# Nanobody mutations against a SnoaL-like protein

Target, a SnoaL-like protein from Pusillimonas noertemannii: MKRHTVQALEATLGHRLAIEELNAWVAHCLDHKTYQEMADAFTEDAVYISGPRALTGPEEIVQFFEQRRQKGGPRSTRHMGDGLRLQFSDDGRKAMGRSVWISYACNAEAPVDTLSAFMVADFEDSYVLQDDGMWRISERVIRPVFKNPEAAPAA

Starting nanobody, numbered sequentially along its chain: QVQLVESGGGLVQAGGSLRLSCAASGSDSNFFLMGWYRQAPGKQREVVATSNDDGDTYYADSVKGRFTISRDNDKNTVDLQMNNLKPEDTADYYCRAFPRPRRGGIDHYWGQGTQVTVSS

The predicted pose of the binder on its target:
Amino acid sequence: MKRHTVQALEATLGHRLAIEELNAWVAHCLDHKTYQEMADAFTEDAVYISGPRALTGPEEIVQFFEQRRQKGGPRSTRHMGDGLRLQFSDDGRKAMGRSVWISYACNAEAPVDTLSAFMVADFEDSYVLQDDGMWRISERVIRPVFKNPEAAPAA
Amino acid sequence: QVQLVESGGGLVQAGGSLRLSCAASGSDSNFFLMGWYRQAPGKQREVVATSNDDGDTYYADSVKGRFTISRDNDKNTVDLQMNNLKPEDTADYYCRAFPRPRRGGIDHYWGQGTQVTVSS
């Protein structure tokens, strides 16, 4: 992935902002446990990979997080992503993204009296602009760089 | 492209054991994630066990301690040793594999399935 000229950025500015909003929406849904609302962020055939787990499509993705919440007891999280680097396809309808995500987590109800980092991970993403004008995640591969097993989900 | 072939299913009495095997063949043979899923009649397909290329594994709670997943990366096989089988383990079992990501996306593949029946 390469840095872009100002002209190249201007040509894709709205699309870059839309993808950033998409990622912020997913983080919000994870942190506030509105998992069904997250379904629309993914393509029908999306692949979501975290460690040894692979989820395909919005239904599997939502069901995974719902089941984990139901089994795991109270948990508070905040996901923060930054440094998104994007490369668009020649026709502008697909994009690859690379970013870093930090999550804080504790198996307790907020507010939590301590800062408990859970994970810093590299995100390898693919996005597709669909016919309704919305960018969606078609691939998300999460590669942990730092992991605190003491803050892992209970379930 | 890639073809997954399961074997080892059959009929077994409760408390018994079976070993499922899945062999992957085709042009794309470098898999970073392989695993087993199952679908009982009238139920949704669910994950049973997975293994990535770093040796990390995942097991569904219903099978932890009874099932063991193992891979042979040289042969591109993934096996599931199923011990202390229960009638609730009755299902069609499917192999699933994800090739290492390439420019242009990630593919995934399913096998045809193998039936496991556990009688009381």
């Amino acid at each position: 992935m390469k840095r872009h000229t100002v002209q190249a950025l201007e040509a894709t500015l709205g699309h870059r902002l839309a993808i950033e909003e998409l990622n912020a929406w997913v983080a919000h849904c994870l942190d506030h446990k509105t998992y069904q609302e997250m379904a629309d962020a993914f393509t029908e055939d999306a692949v979501y990979i975290s460690g040894p787990r692979a989820l395909t499509g919005p239904e599997e993705i939502v069901q995974f997080f719902e089941q984990r919440r139901q089994k795991g007891g109270p948990r508070s999280t905040r996901h923060m992503g930054d440094g998104l680097r994007l490369q668009f396809s020649d026709d502008g309808r697909k994009a690859m993204g690379r970013s870093v995500w930090i999550s804080y987590a504790c198996n307790a109800e907020a507010p939590v009296d301590t800062l408990s980092a859970f994970m810093v991970a590299d995100f390898e993403d693919s996005y597709v602009l669909q016919d309704d004008g919305m960018w969606r995640i078609s691939e998300r591969v999460i590669r942990p760089v730092f992991k605190n097993p003491e803050a892992a989900p209970a379930a | 492209q890639v073809q997954l072939v399961e074997s080892g299913g059959g009929l077994v009495q409760a408390g018994g054991s079976l070993r499922l095997s899945c062999a992957a063949s085709g042009s794309d043979s470098n898999f970073f994630l392989m695993g087993w899923y199952r679908q009982a009649p009238g139920k949704q397909r669910e994950v049973v066990a997975t293994s990535n290329d770093d040796g990390d594994t995942y097991y569904a709670d219903s099978v932890k301690g009874r099932f063991t997943i193992s891979r042979d990366n040289d042969k591109n096989t993934v096996d599931l040793q199923m011990n202390n089988l229960k009638p609730e383990d009755t299902a069609d079992y499917y192999c699933r594999a994800f090739p290492r990501p390439r420019r242009g996306g990630i593919d995934h593949y399913w096998g045809q399935g193998t039936q496991v029946t556990v009688s009381s």

Every structure and outcome here is a computed prediction, and none rests on a binding measurement.

## Variant 1

How does the starting nanobody fare with isoleucine in place of Phe98 and tyrosine in place of Ile106, both in CDR3?

Result: It ranks worse, so the start remains the working design. Phe98 originally rests against target Val47, Ile49 and Ala54, while Ile106 touches target Glu139 and hydrogen-bonds to it through the backbone. The variant cannot be placed reliably. Isoleucine may cover the hydrophobic patch less fully than a ring, but either mutation could be responsible.

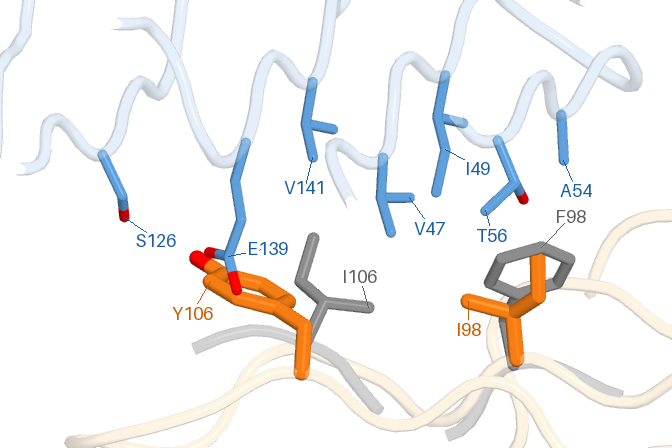
Ile98 and Tyr106 overlaid on the earlier pose near target Val47, Ile49 and Glu139, with old side chains gray, new ones orange and target residues blue. Only one of the repeated predictions is pictured each time, with dashes for its possible hydrogen bonds; some don't hold up in repeat predictions, and the text doesn't count them.

## Variant 2

What if isoleucine in place of Phe98 comes with glutamate in place of CDR1's Leu33?

Result: The pair is predicted to impair binding. Leu33 lies against target Pro52 and Ala54, beside the patch under Phe98. The new binding geometry is uncertain, though burying a charge on this nonpolar surface would plausibly be costly.

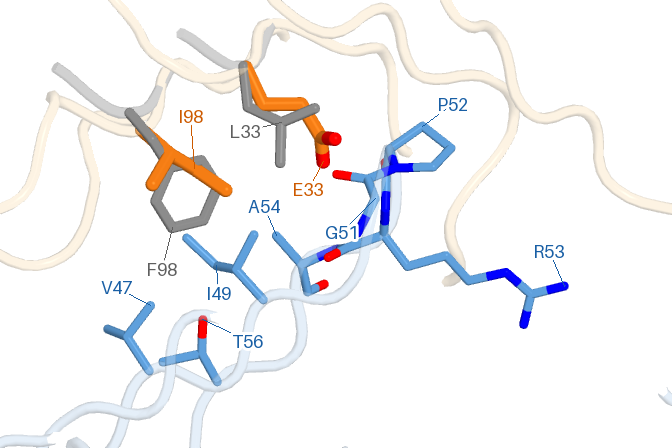
Glu33 and Ile98 overlaid on the earlier pose, near target Ile49, Pro52 and Ala54.

## Variant 3

What follows from methionine in place of Leu33 and asparagine in place of CDR2's Tyr58?

Result: A weaker binder is expected. Both original residues touch target Pro52, and Tyr58 also meets target Arg53. No dependable pose emerges. Flexible methionine and small, polar asparagine may enclose the proline less well.

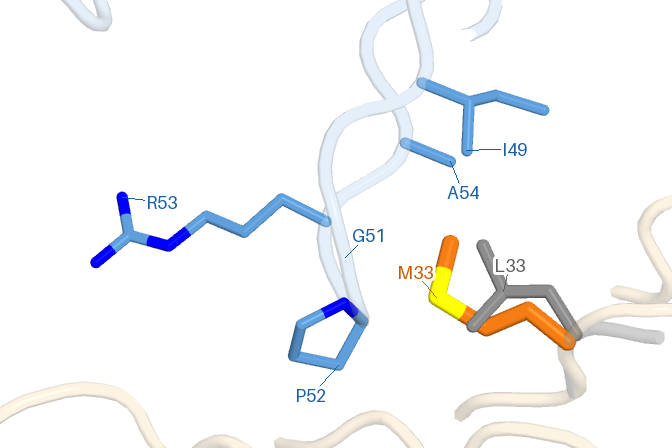
Met33 overlaid on the earlier pose, near target Pro52 and Ala54.

## Variant 4

How do threonine in place of Arg96 and alanine in place of His108, both in CDR3, affect the design?

Result: They are predicted to be harmful. Arg96 hydrogen-bonds to target Thr56, and His108 grazes target Val47 and Thr56. Shorter side chains may fail to reach this strand, although their contacts cannot be assigned.

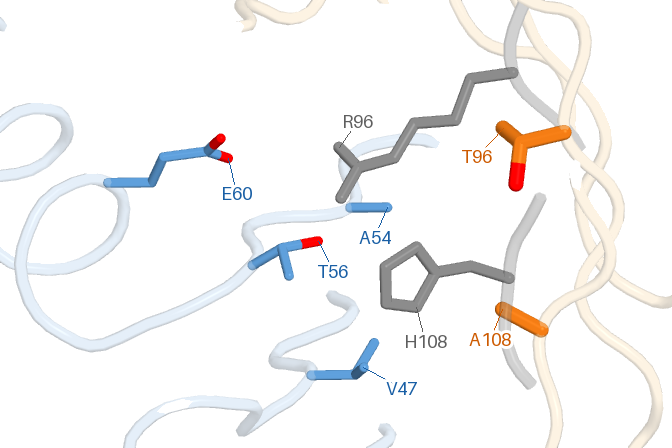
Thr96 and Ala108 with target Val47 and Thr56.

## Variant 5

What happens with phenylalanine in place of Leu33 and, in CDR2, glutamate in place of Asp56 and isoleucine in place of Tyr58?

Result: This variant ranks worse. All three original residues sit against target Pro52. Reshaping them together may spoil the fit around its rigid ring, but the modelled complex is too uncertain to confirm that.

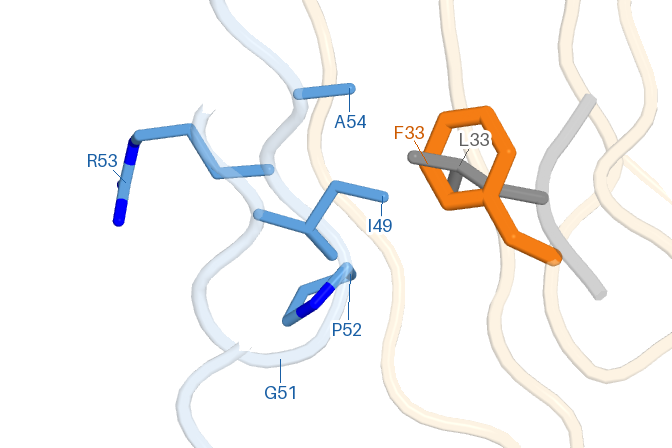
Phe33 with target Pro52 and Ala54.

## Variant 6

Where does the nanobody rank with arginine in place of Tyr58 and phenylalanine in place of Ile106?

Result: It ranks about the same and is not adopted. The nanobody sits differently, with residue 58 leaving target Pro52 and Arg53. Arg58 forms a salt bridge with target Asp122 and hydrogen-bonds to the backbone of target Arg143 and Pro144, while lying against the like-charged Arg143. Residue 106 trades its backbone hydrogen bond to target Glu139 for one to Lys94. A similar rank can therefore conceal a different interface.

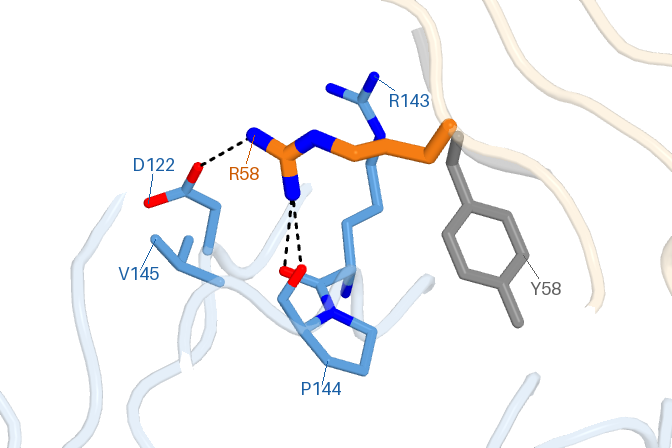
Arg58 near target Asp122, Arg143 and Pro144, with the old binder overlaid on the new pose.

## Variant 7

What is the effect of alanine in place of the nanobody's Tyr58 and tyrosine in place of its Arg96?

Result: Binding is predicted to suffer. The mutations remove the ring that meets target Pro52 and Arg53 and the arginine that hydrogen-bonds to target Thr56. Either loss could matter, and no trustworthy placement shows what replaces them.

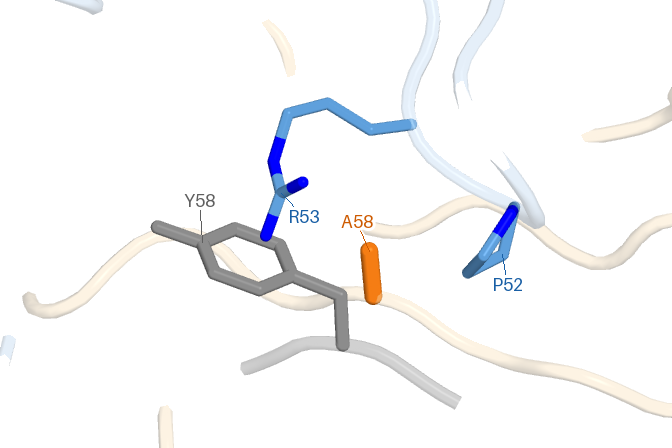
Ala58 with target Pro52 and Arg53.

## Variant 8

What comes of tyrosine in place of Ser29 in CDR1 and serine in place of Arg103 in CDR3?

Result: The variant ranks better and becomes the working design. Residue 29 has no consistent target contact before or after. Arg103 has none either, and Ser103 only brushes target Met96. These contacts do not explain the gain.

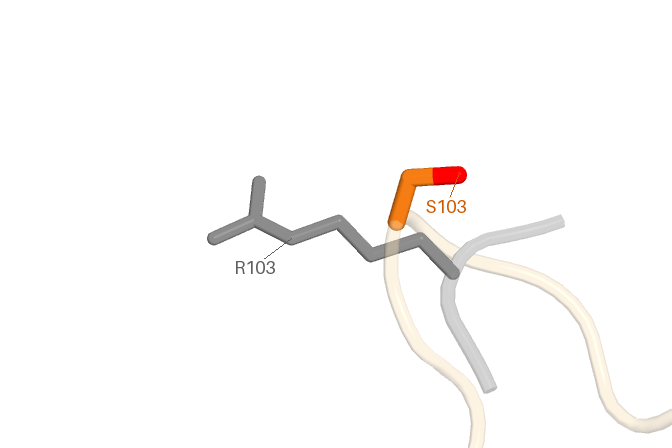
Ser103, with no target residue near enough to draw.

## Variant 9

How does the new working design respond to glycine in place of Phe32, arginine in place of Tyr58 and leucine in place of Gly104?

Result: It is expected to be a far weaker binder. CDR1's Phe32 covers target Ile49 and Val141, Tyr58 meets target Pro52 and Arg53, and CDR3's Gly104 grazes target Met96. The variant's position is unresolved. Losing both aromatic rings probably sacrifices hydrophobic packing.

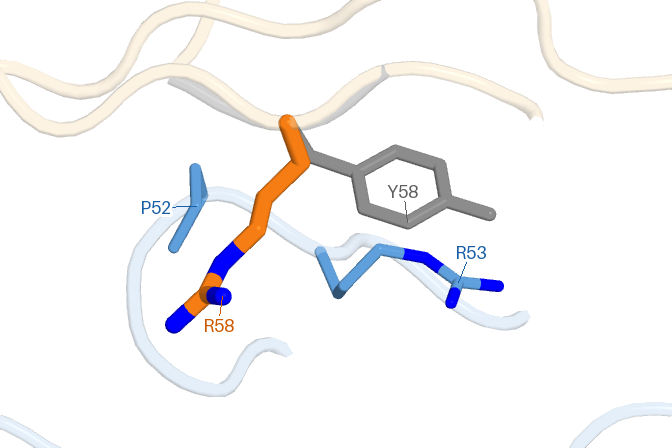
Arg58 overlaid on the earlier pose, near target Pro52 and Arg53.

## Variant 10

What do valine in place of Leu33, phenylalanine in place of Tyr58 and tyrosine in place of Ser103 do to the nanobody?

Result: It ranks far worse. Beforehand, Leu33 contacts target Ile49, Pro52 and Ala54, Tyr58 lies on target Pro52 and Arg53, and Ser103 skims target Met96. With no credible new pose, the effects of a shorter residue 33, a missing hydroxyl at 58 and added bulk at 103 remain unclear.

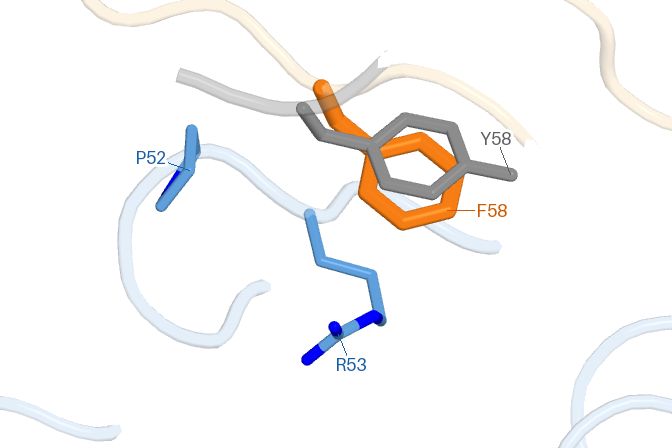
Phe58 with target Pro52 and Arg53.

## Variant 11

What if the nanobody carries isoleucine in place of Leu33, tryptophan in place of Arg100 and asparagine in place of Ile106?

Result: The combination is predicted to be very harmful. CDR3's Arg100 sits near the like-charged target Arg143, so replacing it could ease repulsion. Any relief may be outweighed by tryptophan's bulk, or by disturbing Leu33 on target Ile49, Pro52 and Ala54 and Ile106 on target Glu139 and Val141. The new contacts cannot be established.

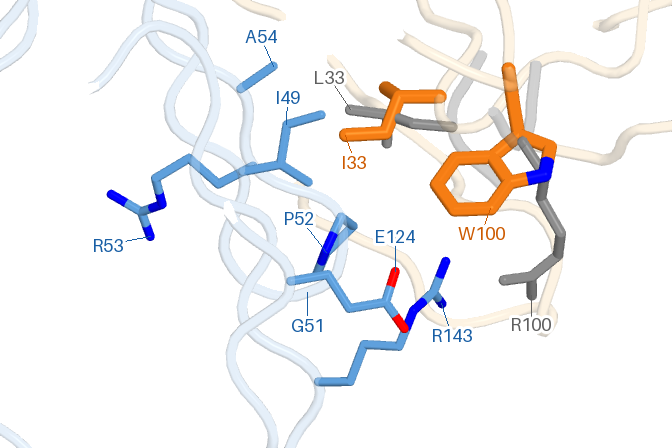
Ile33 and Trp100 with target Pro52, Glu124 and Arg143.

## Variant 12

What happens with threonine in place of Gly105 and tyrosine in place of Asp107, both in CDR3?

Result: They are predicted to improve binding, and both join the working design. Residue 105 goes from grazing target Ser126 and Glu139 to grazing only Glu139, while 107 has no lasting contact in either form. Elsewhere, Leu33 gains target Arg53, Phe98 gains target Thr56, and Ile106 loses target Val141. The benefit may be indirect, through the loop's shape.

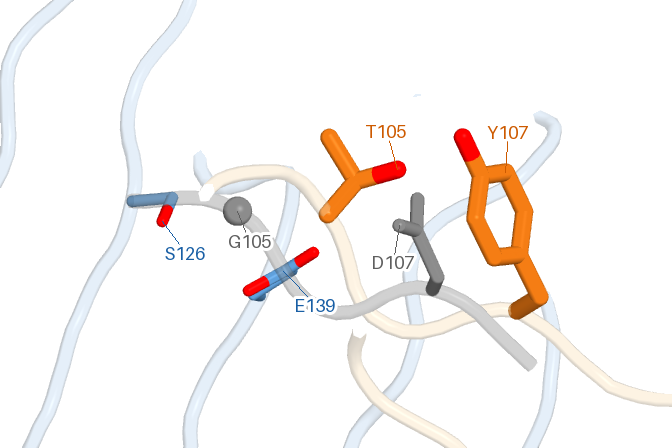
Thr105 and Tyr107 with target Ser126 and Glu139.

## Variant 13

How does the nanobody fare with aspartate in place of Phe32 and serine in place of CDR2's Asn52?

Result: A much weaker binder is expected. Phe32 now rests on target Ile49, Val141 and Arg143, while Asn52 touches target Gly51 and Pro52 and hydrogen-bonds to the Gly51 backbone. The variant has no reliable placement. Aspartate probably suits the largely nonpolar patch poorly, and serine may be too short for the hydrogen bond.

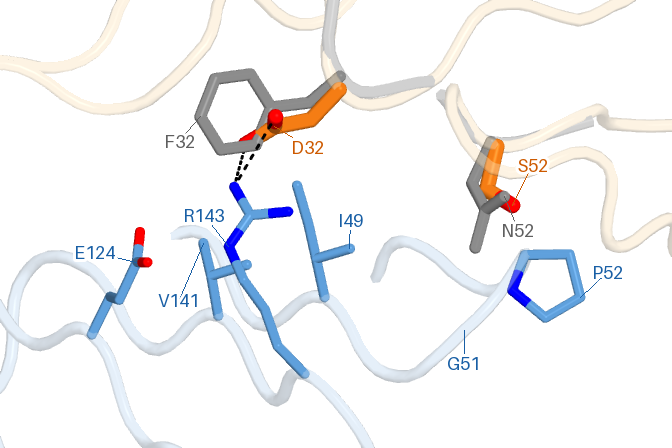
Asp32 and Ser52 with target Ile49, Gly51 and Val141.

## Variant 14

What follows from leucine in place of Phe32, valine in place of Leu33 and alanine in place of CDR3's Pro99?

Result: This variant ranks far better and becomes the working design. Leu32 keeps target Ile49 but gives up Val141 and Arg143. Val33 keeps target Ala54 and exchanges Pro52 and Arg53 for Ile49, which the nanobody's Phe98 releases. Residue 99 makes no steady contact either way, and framework Asp61 gains a salt bridge with target Lys71.

Smaller hydrophobic residues may let the nanobody settle more favorably, but no single mutation can take the credit. Val33 also appears in variant 10, which ranks far worse, so the accompanying residues evidently matter.

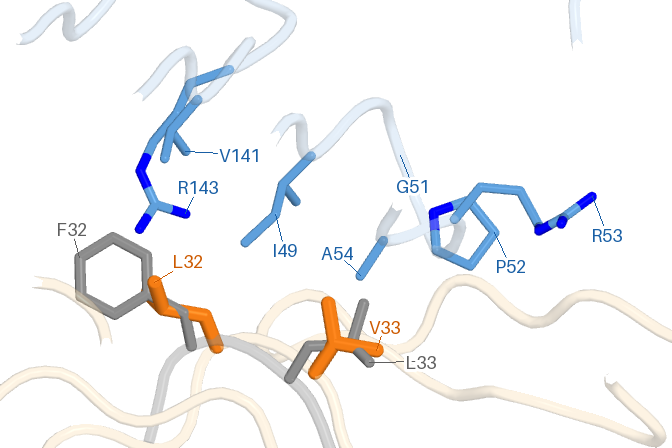
Leu32 and Val33 with target Ile49 and Ala54.

## Variant 15

What do arginine in place of Tyr58 and glutamine in place of Arg96 do to this working design?

Result: They are predicted to impair binding and are not kept. Arg58 retains tyrosine's contacts with target Pro52 and Arg53, but its charge probably repels Arg53. Gln96 loses the light touch on target Thr56. Although Val33 gains target Pro52, the salt bridges from Asp61 to target Lys71 and from Arg100 to target Glu124 disappear.

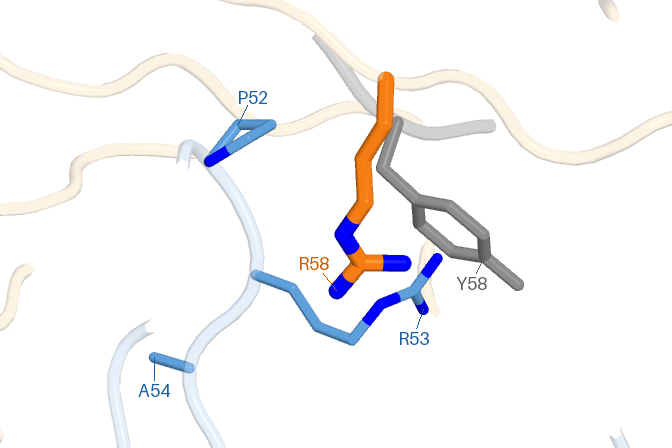
Arg58 with target Pro52, Arg53 and Ala54.

## What the target wants from a binder

Variant 14 is the best design overall, carrying its own mutations and those of variants 8 and 12. It ranks far better than the start, and its interface is predicted with confidence.

Final nanobody: QVQLVESGGGLVQAGGSLRLSCAASGSDYNFLVMGWYRQAPGKQREVVATSNDDGDTYYADSVKGRFTISRDNDKNTVDLQMNNLKPEDTADYYCRAFARPRSGTIYHYWGQGTQVTVSS

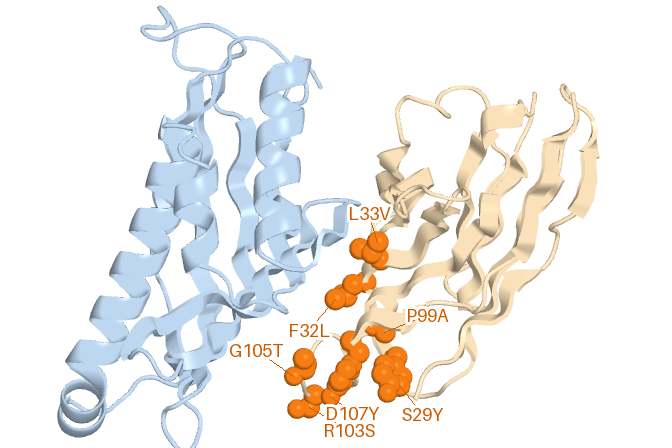
The final complex, with the target pale blue, the binder pale orange and side chains that differ from the start as orange spheres.

The predictions favor nonpolar cover for the target's strand residues Val47, Ile49 and Ala54, supplied by aliphatic Leu32, Val33 and Ile106 and aromatic Phe98. Phe98 and His108 also meet target Thr56. Around the target's Gly51–Pro52 loop, they favor packing from Tyr58 and Asp56, with polar Thr50 and Asn52 hydrogen-bonding to the target backbone.

Complementary charges complete the modelled interface: Asp53, Asp56 and Asp61 pair with target Arg143, Lys147 and Lys71 respectively, and Arg100 with target Glu124 and Glu139. The Ile106 backbone also hydrogen-bonds to Glu139.

Because every variant combines mutations, advice on single positions is an inference. With that caution, the predictions favor keeping the nanobody's Asn52, Tyr58, Arg96 and Phe98, and avoiding glycine at 32, negative charge at 32 or 33, and positive charge beside target Arg53.